# A nanobody against a bacterial guanylyltransferase

The target was a probable bacterial molybdenum cofactor guanylyltransferase, and the binder a nanobody. Every structure and binding outcome below was computed, and none was measured.

Target sequence: MESISVFILIGGRNKRFGSAKWGAKINTHTVIERILRTCVIFDKIFLIGKKQPNDLIHLPFLKDMLEINAPINGLYTALEKTTTDWILLLSCDLPLISKDILLELMNNIHKSKNIIIPKVNGRLQPTCALYNRKLKNYCFKQIKNQELSLTKFVMNHDSHYIDFSIQSETFLNMNTKNDLRAAKKILSSKMSSK

Starting nanobody: QVQLQESGGGLVQAGGSLRLSCAGSGRTNEYLLQAWFRQAPGKEREFVSSIFVNKNQTVYRDSVKGRFTIARDNAANAVYLQMNSLKPEDTAVYYCAAKEETDDFPYWGQGTQVTVSS

Co-folded model of the target and the binder:
């Protein structure tokens, strides 16, 4: 079984949302609580951001290593700090991500690729993807060349894509209060179907 | 019902050591995290250390790193705080706490007094 460390991105100003997304409640759990429960299957769990929130002082935290405001800083930080060959980069913007999705990504590690990434309705999900630590120097080089797109990074390297369009609700991207209401509705329908 | 019971507090001279224990009853193996907090008179409760229940990943307040060690004994359903090189500023009531899926830390013990004399 491959050892994997997960790095959860908690940064961003969230001005359109009005508060920190990681602290938003979906029913009885905050987003960060839901993601942490999903991630207990991994060997190590870290939060990455610009500054550790006081409410999360009890959780492992890494400060973004570079002076840039983009998720690729989090990827670089993860690749630099990891003690495992593979890492999961995961955003708090995906509050409904499930263990089944993460396990399917892990089951594909034995491909001759350095990135394992979901594709949902034609869109790559670079903040819910596995990256090999070998990519560290390539990641740093892209940042030094002022190309800050994670999608471009994924496209510039040999990546294994997994189509998760059937599970598109699991990849709900939460950016607004309406998205939060959508997340609650999706969870209610899943509890009803059980 | 979850109940947490601290023990091991006491009076010690600066530079000394104490080992706190937190015995749990009920469904403590379902927790995400267990933690130690402390509160000095007239001050707000502050985080000291935490441990994930199902792995050995730990977090420490900066002022206690290298001096305090948190550990969990799954067979005993207990968490410990080994406190070495104690300083007068470590004087406080120490609380054991646990976190499930909801709220920050809904379960707390009653506390154990640690007093470090100069």
């Amino acid at each position: 079984m491959e050892s994997i460390s997960v790095f959860i991105l908690i940064g961003g100003r969230n001005k359109r949302f009005g508060s920190a997304k990681w602290g938003a409640k979906i029913n009885t759990h905050t987003v960060i609580e839901r993601i942490l429960r999903t991630c207990v299957i991994f060997d190590k769990i870290f939060l990455i951001g610009k500054k550790q929130p006081n409410d999360l002082i009890h959780l492992p935290f890494l400060k973004d290593m570079l002076e840039i405001n983009a998720p690729i800083n989090g990827l670089y930080t993860a690749l630099e700090k990891t003690t495992t060959d593979w890492i999961l980069l995961l955003s708090c913007d995906l509050p409904l991500i499930s263990k089944d999705i993460l396990l399917e990504l892990m089951n594909n590690i034995h491909k001759s690729k350095n990135i394992i990434i979901p594709k949902v309705n034609g869109r790559l999900q670079p903040t819910c993807a596995l990256y090999n630590r070998k990519l560290k120097n390539y990641c740093f080089k892209q940042i030094k060349n002022q190309e800050l797109s994670l999608t471009k990074f994924v496209m510039n390297h040999d990546s294994h894509y997994i189509d998760f369009s059937i599970q598109s609700e699991t990849f709900l991207n939460m950016n607004t209060k309406n998205d939060l209401r959508a997340a609650k509705k999706i969870l209610s329908s899943k509890m009803s179907s059980k | 019902q979850v109940q947490l019971q601290e023990s091991g507090g006491g009076l010690v001279q600066a530079g000394g050591s104490l080992r706190l224990s937190c015995a749990g009853s009920g469904r403590t193996n379902e927790y995400l995290l267990q933690a130690w907090f402390r509160q000095a008179p007239g001050k707000e409760r502050e985080f000291v250390s935490s441990i994930f229940v199902n792995k050995n990943q730990t977090v420490y307040r900066d002022s206690v790193k290298g001096r305090f060690t948190i550990a969990r004994d799954n067979a005993a359903n207990a968490v410990y705080l080994q406190m070495n090189s104690l300083k007068p500023e470590d004087t406080a009531v120490y609380y054991c706490a646990a976190k499930e899926e909801t709220d920050d830390f809904p379960y707390w013990g009653q506390g154990t007094q640690v007093t470090v004399s100069s």

Residues are numbered sequentially along each chain, without an antibody scheme. The site ran from the target's His29, along a helix bearing Arg37 and Val40, to a strand at Lys44 and Ile45 and a loop from Ile57 to Pro60. The nanobody's CDR2 and framework met the strand and that loop, while CDR3 reached His29 and Arg37. Each round edited the best design so far, called the template.

## Round 1: Glu30→Arg + Leu33→Lys

In the binder's CDR1, Glu30 had no steady target contact, and Leu33 grazed the target's His58 and Leu59. Once both edits were made, the predicted interaction was severely undermined, and no reliable complex emerged. A charge beside hydrophobic Leu59 may have been costly, but this round could not separate the edits.

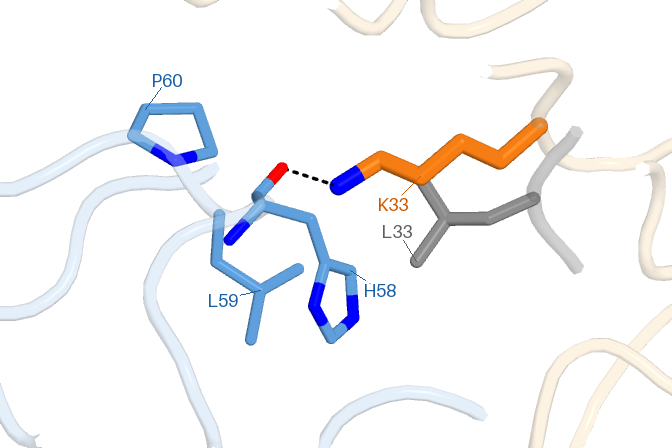
Leu33→Lys near the target's His58, Leu59 and Pro60, with the old side chain gray, the new one orange and target residues blue. Only one of the repeated predictions is pictured each time, with dashes for its possible hydrogen bonds; some don't hold up in repeat predictions, and the text doesn't count them.

## Round 2: Gln57→Thr

Gln57 of CDR2 lay against the target's Lys44, Ile45 and Pro60 and hydrogen-bonded to the Ile45 backbone. Judged against the template, the variant's predicted hold was far looser, with no dependable placement. Threonine was probably too short to reach the strand's backbone.

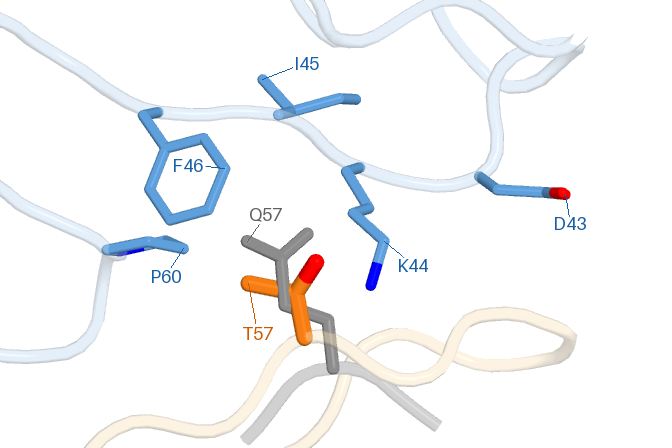
Gln57→Thr beside the target's Lys44, Ile45, Phe46 and Pro60.

## Round 3: Gln57→Lys + Glu100→Asp

The binder's Gln57, bonded to the target's Ile45, was changed along with Glu100, which only brushed the target's Arg37. The model returned greatly impaired binding and no settled pose. Lysine had length but lacked the amide, and brought positive charge toward the target's Lys44. Asp100 may also have contributed.

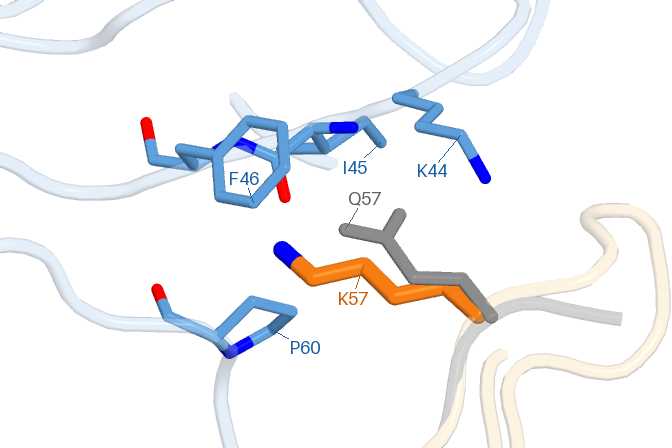
Gln57→Lys, laid onto the template's pose, near the target's Lys44, Ile45 and Pro60.

## Round 4: Glu30→Arg

The binder's Glu30, which had no lasting target contact, was now changed alone. According to the model, binding was essentially unaffected, and the template stayed. Arg30 found no partner either, which pointed to Lys33 as the likely liability in round 1.

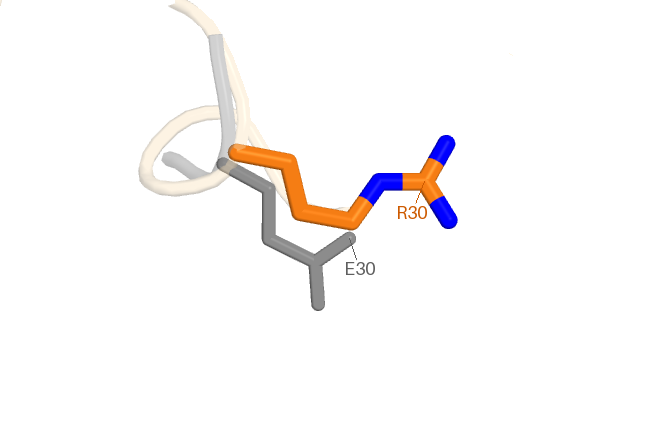
Glu30→Arg, with no target residue close enough to draw.

## Round 5: Phe52→Tyr + Phe105→Trp

The binder's Phe52 rested on the target's Ile45 and Pro60, and Phe105 on His58. With both rings enlarged, binding was expected to weaken. Tyr52 touched Leu59 and Pro60, Trp105 stayed on His58, and the binder's Lys55 gained contacts with the target's Ile45 and Phe42 backbone. These contacts did not explain the decline, although a hydroxyl may have suited the hydrophobic patch poorly.

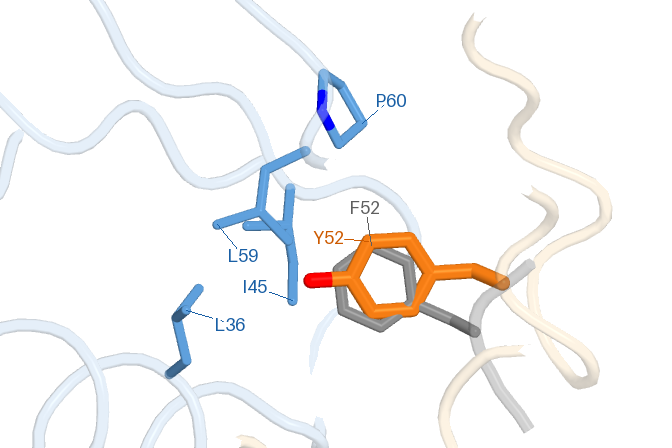
Phe52→Tyr among the target's Leu36, Ile45, Leu59 and Pro60.

## Round 6: Asp103→Tyr

Asp103 of CDR3 made only glancing contact with the target's Glu33. All told, the variant was predicted to bind no differently. Tyr103 lay against the target's Thr30 and Glu33, and its backbone hydrogen-bonded to Glu33, but the added contact brought no evident benefit and was not kept.

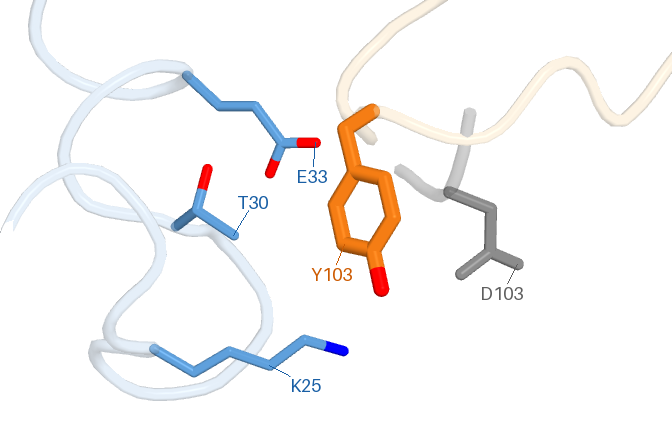
Asp103→Tyr near the target's Lys25, Thr30 and Glu33, with the old binder laid onto the new pose.

## Round 7: Phe105→Ile

The binder's Phe105 leaned on the target's His58. Once it was replaced, the modelled interaction was preserved, and the template stood. Ile105 had no steady contact, but the binder's Leu33 settled on His58 and its Lys55 again reached the target's Phe42 and Ile45. The ring thus seemed dispensable.

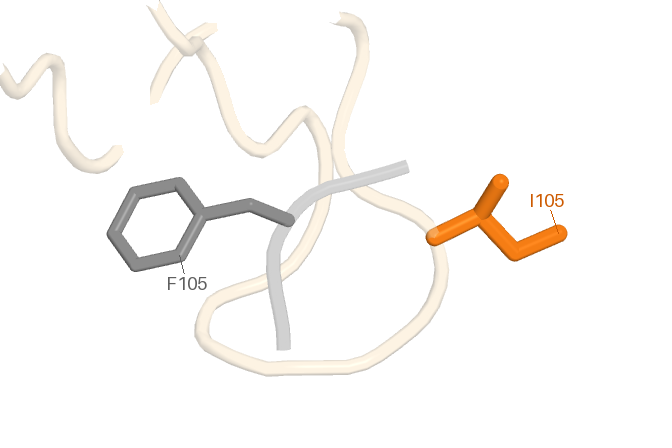
Phe105→Ile, with the old binder laid onto the new pose and no target residue close enough to draw.

## Round 8: Glu30→Asp

The binder's Glu30, clear of the target, was shortened by one carbon. The predicted hold was neither firmer nor looser, and the edit was set aside. Asp30 also stayed clear, although the binder's Asp103 backbone gained a hydrogen bond to the target's Glu33. Position 30 appeared indifferent to charge.

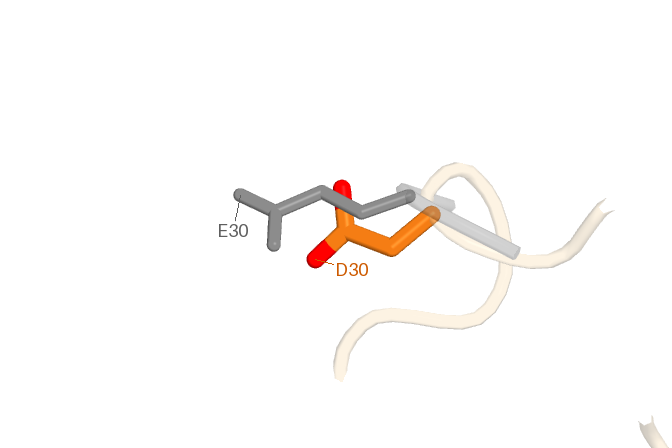
Glu30→Asp, with no target residue within drawing range.

## Round 9: Lys55→Gln + Glu101→Ile

The binder's Lys55 hydrogen-bonded to the backbone of the target's Val40. Glu101 of CDR3 touched the target's His29 and Arg37, bonding to His29 through its own backbone. The model returned improved binding, and the variant became the template.

Gln55 bonded to the backbone of both Val40 and Phe42, lay against Asp43 and Ile45, and used its own backbone to bond to Lys44. Ile101 packed against Val40, and its backbone bonded to Arg37. Elsewhere, the binder's Asp104 took up His29, Phe52 reached Leu59, and Phe105 left His58. An amide beside exposed backbone and a hydrophobic group beside valine were both plausible gains, but neither was tested alone.

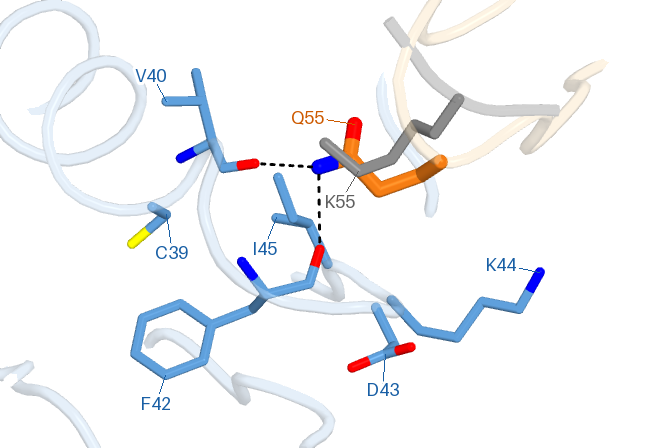
Lys55→Gln along the target's Cys39, Val40 and Phe42 through Ile45.

## Round 10: Leu33→Pro + Ser50→Pro

The binder's Leu33 lay against the target's His58, and Ser50 hydrogen-bonded to that residue's backbone. According to the model, the edits sharply decreased binding, leaving no credible complex. Proline lacked serine's hydroxyl, and either proline could have distorted the nanobody's strands.

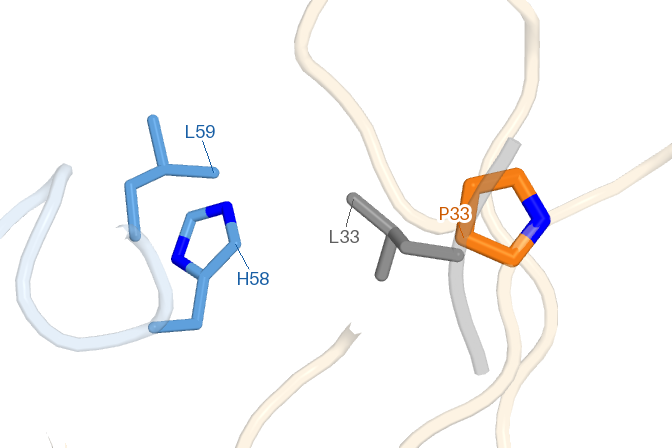
Leu33→Pro, laid onto the template's pose, beside the target's His58 and Leu59.

## Round 11: Gln55→Met + Asp104→Glu

The binder's Gln55 bonded to the target's Val40, Phe42 and Lys44. Asp104 bonded to the target's Thr28 and His29 and formed a salt bridge with Arg37. With these edits, binding was expected to weaken. Met55 merely rested on Val40 and Ile45, and Glu104 lost all steady contact. Methionine could not replace the amide, and the longer acid probably no longer fitted; either loss could have been responsible.

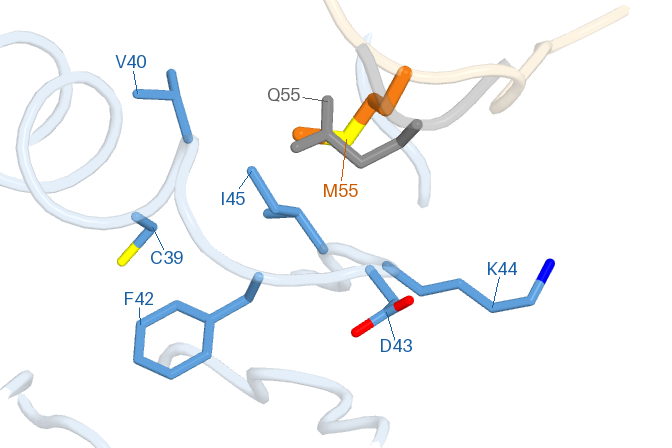
Gln55→Met near the target's Val40, Phe42, Lys44 and Ile45.

## Round 12: Phe52→Met

The binder's Phe52 covered the target's Ile45, Leu59 and Pro60. All told, the variant was predicted to bind more strongly, and it became the template. Met52 kept Leu59 and Pro60, while the binder's Gln55 gained packing against the target's Lys44. A flexible, nonpolar chain may have fitted here better than either ring tried, letting its neighbours settle.

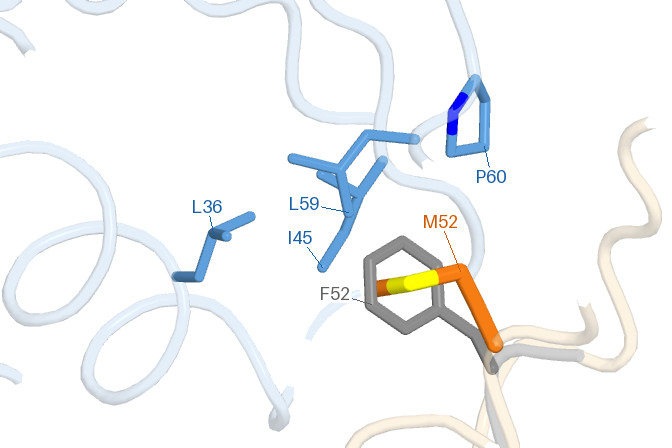
Phe52→Met among the target's Leu36, Ile45, Leu59 and Pro60.

## Round 13: Val53→Ile

Val53 of CDR2 made no consistent contact with the target. Once it was enlarged, the predicted interaction was undermined. Ile53 remained out of contact, and the binder's Met52 reached the target's Ile45. However, the backbones of the binder's Ile101 and Asp103 lost their bonds to Arg37, and Asp104 lost its bond to Thr28. The extra bulk may have displaced CDR3 indirectly.

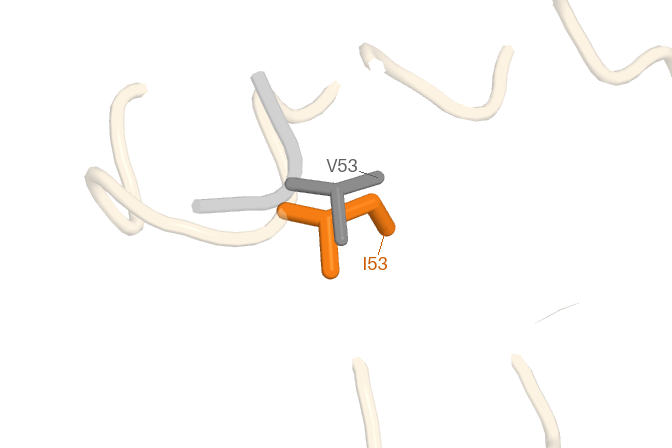
Val53→Ile, with no target residue near enough to show.

## Round 14: Thr102→Glu + Asp103→Glu

Both CDR3 residues hydrogen-bonded to the target's Arg37 through their backbones. Judged against the template, the modelled hold was about the same, and the pair was not adopted. Glu102 formed a salt bridge with Arg37, while Glu103 only skimmed the target's His29. The new ion pair perhaps just offset the lost backbone bonds.

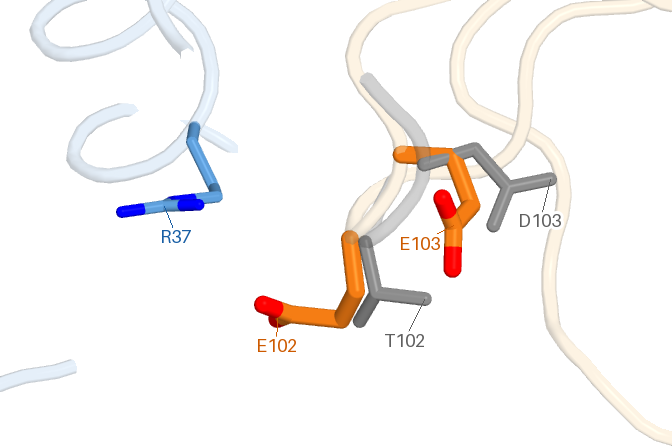
Thr102→Glu + Asp103→Glu beside the target's Arg37.

## Round 15: Ser50→Asp

The binder's Ser50 sat against the target's His58 and bonded to its backbone. The model returned greatly impaired binding, without a trustworthy pose. Aspartate, like proline, lacked a hydroxyl donor, and its charge was probably hard to bury here.

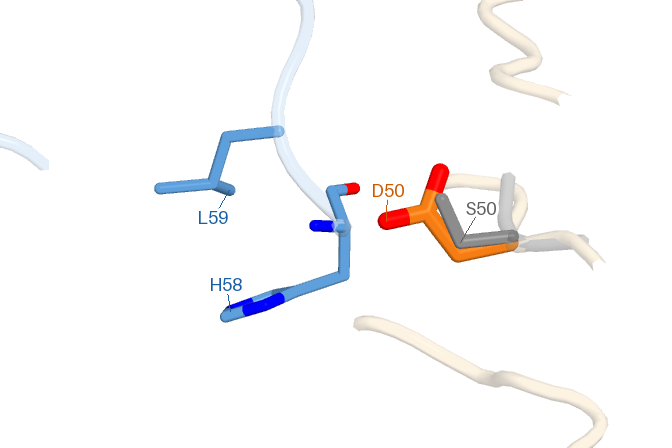
Ser50→Asp, laid onto the template's pose, beside the target's His58 and Leu59.

## Round 16: Asn54→Lys + Thr102→Glu

The binder's Asn54 grazed the target's Val40, and the Thr102 backbone bonded to the target's Arg37. According to the model, the pair increased binding, and both edits were kept. Lys54 packed against Val40, probably through its hydrocarbon stem, whereas Glu102 only brushed Arg37. This suggested a role for Lys54, though it was never tested alone.

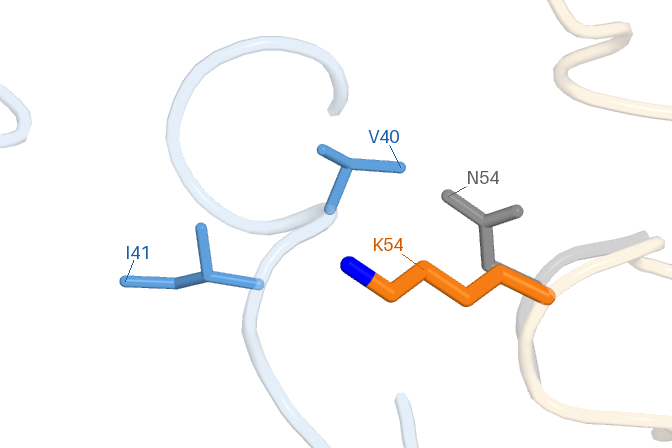
Asn54→Lys beside the target's Val40 and Ile41.

## The final design

The best design carried Phe52→Met + Asn54→Lys + Lys55→Gln + Glu101→Ile + Thr102→Glu. It had a confidently modelled interface and was predicted to bind far better than the starting nanobody.

Final sequence: QVQLQESGGGLVQAGGSLRLSCAGSGRTNEYLLQAWFRQAPGKEREFVSSIMVKQNQTVYRDSVKGRFTIARDNAANAVYLQMNSLKPEDTAVYYCAAKEIEDDFPYWGQGTQVTVSS

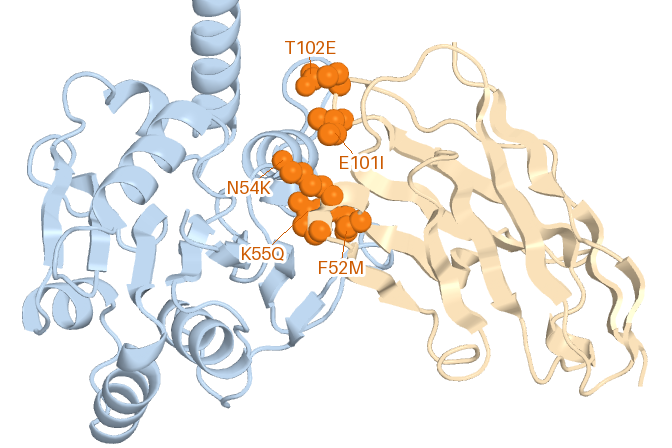
The final complex, with the target pale blue, the binder pale orange and the changed side chains as orange spheres.

## What this target wants from a binder

The predictions favored neutral hydrogen-bonding side chains facing the target's exposed backbone: Ser50 for His58, Gln57 for Ile45, and Gln55 for Val40 and Phe42. Nonpolar packing surrounded these bonds. The binder's Leu33, Phe47, Met52 and Val59 covered the target's Ile57–Pro60 loop, while Ile101 and Lys54 met Val40.

On the charged side, the favored design paired its Asp104 with the target's His29 and Arg37, and its Lys99 with Glu33. The backbones of its residues 101 and 103 also held Arg37.

The predictions argued most clearly against Thr57 and Asp50 in the binder, and also against Ile53. Lysine at 33 or 57, proline at 33 or 50, Tyr52, Trp105, Met55 and Glu104 were suspect, though each was tried only in combination. Changes at position 30, Tyr103 and Ile105 made little predicted difference.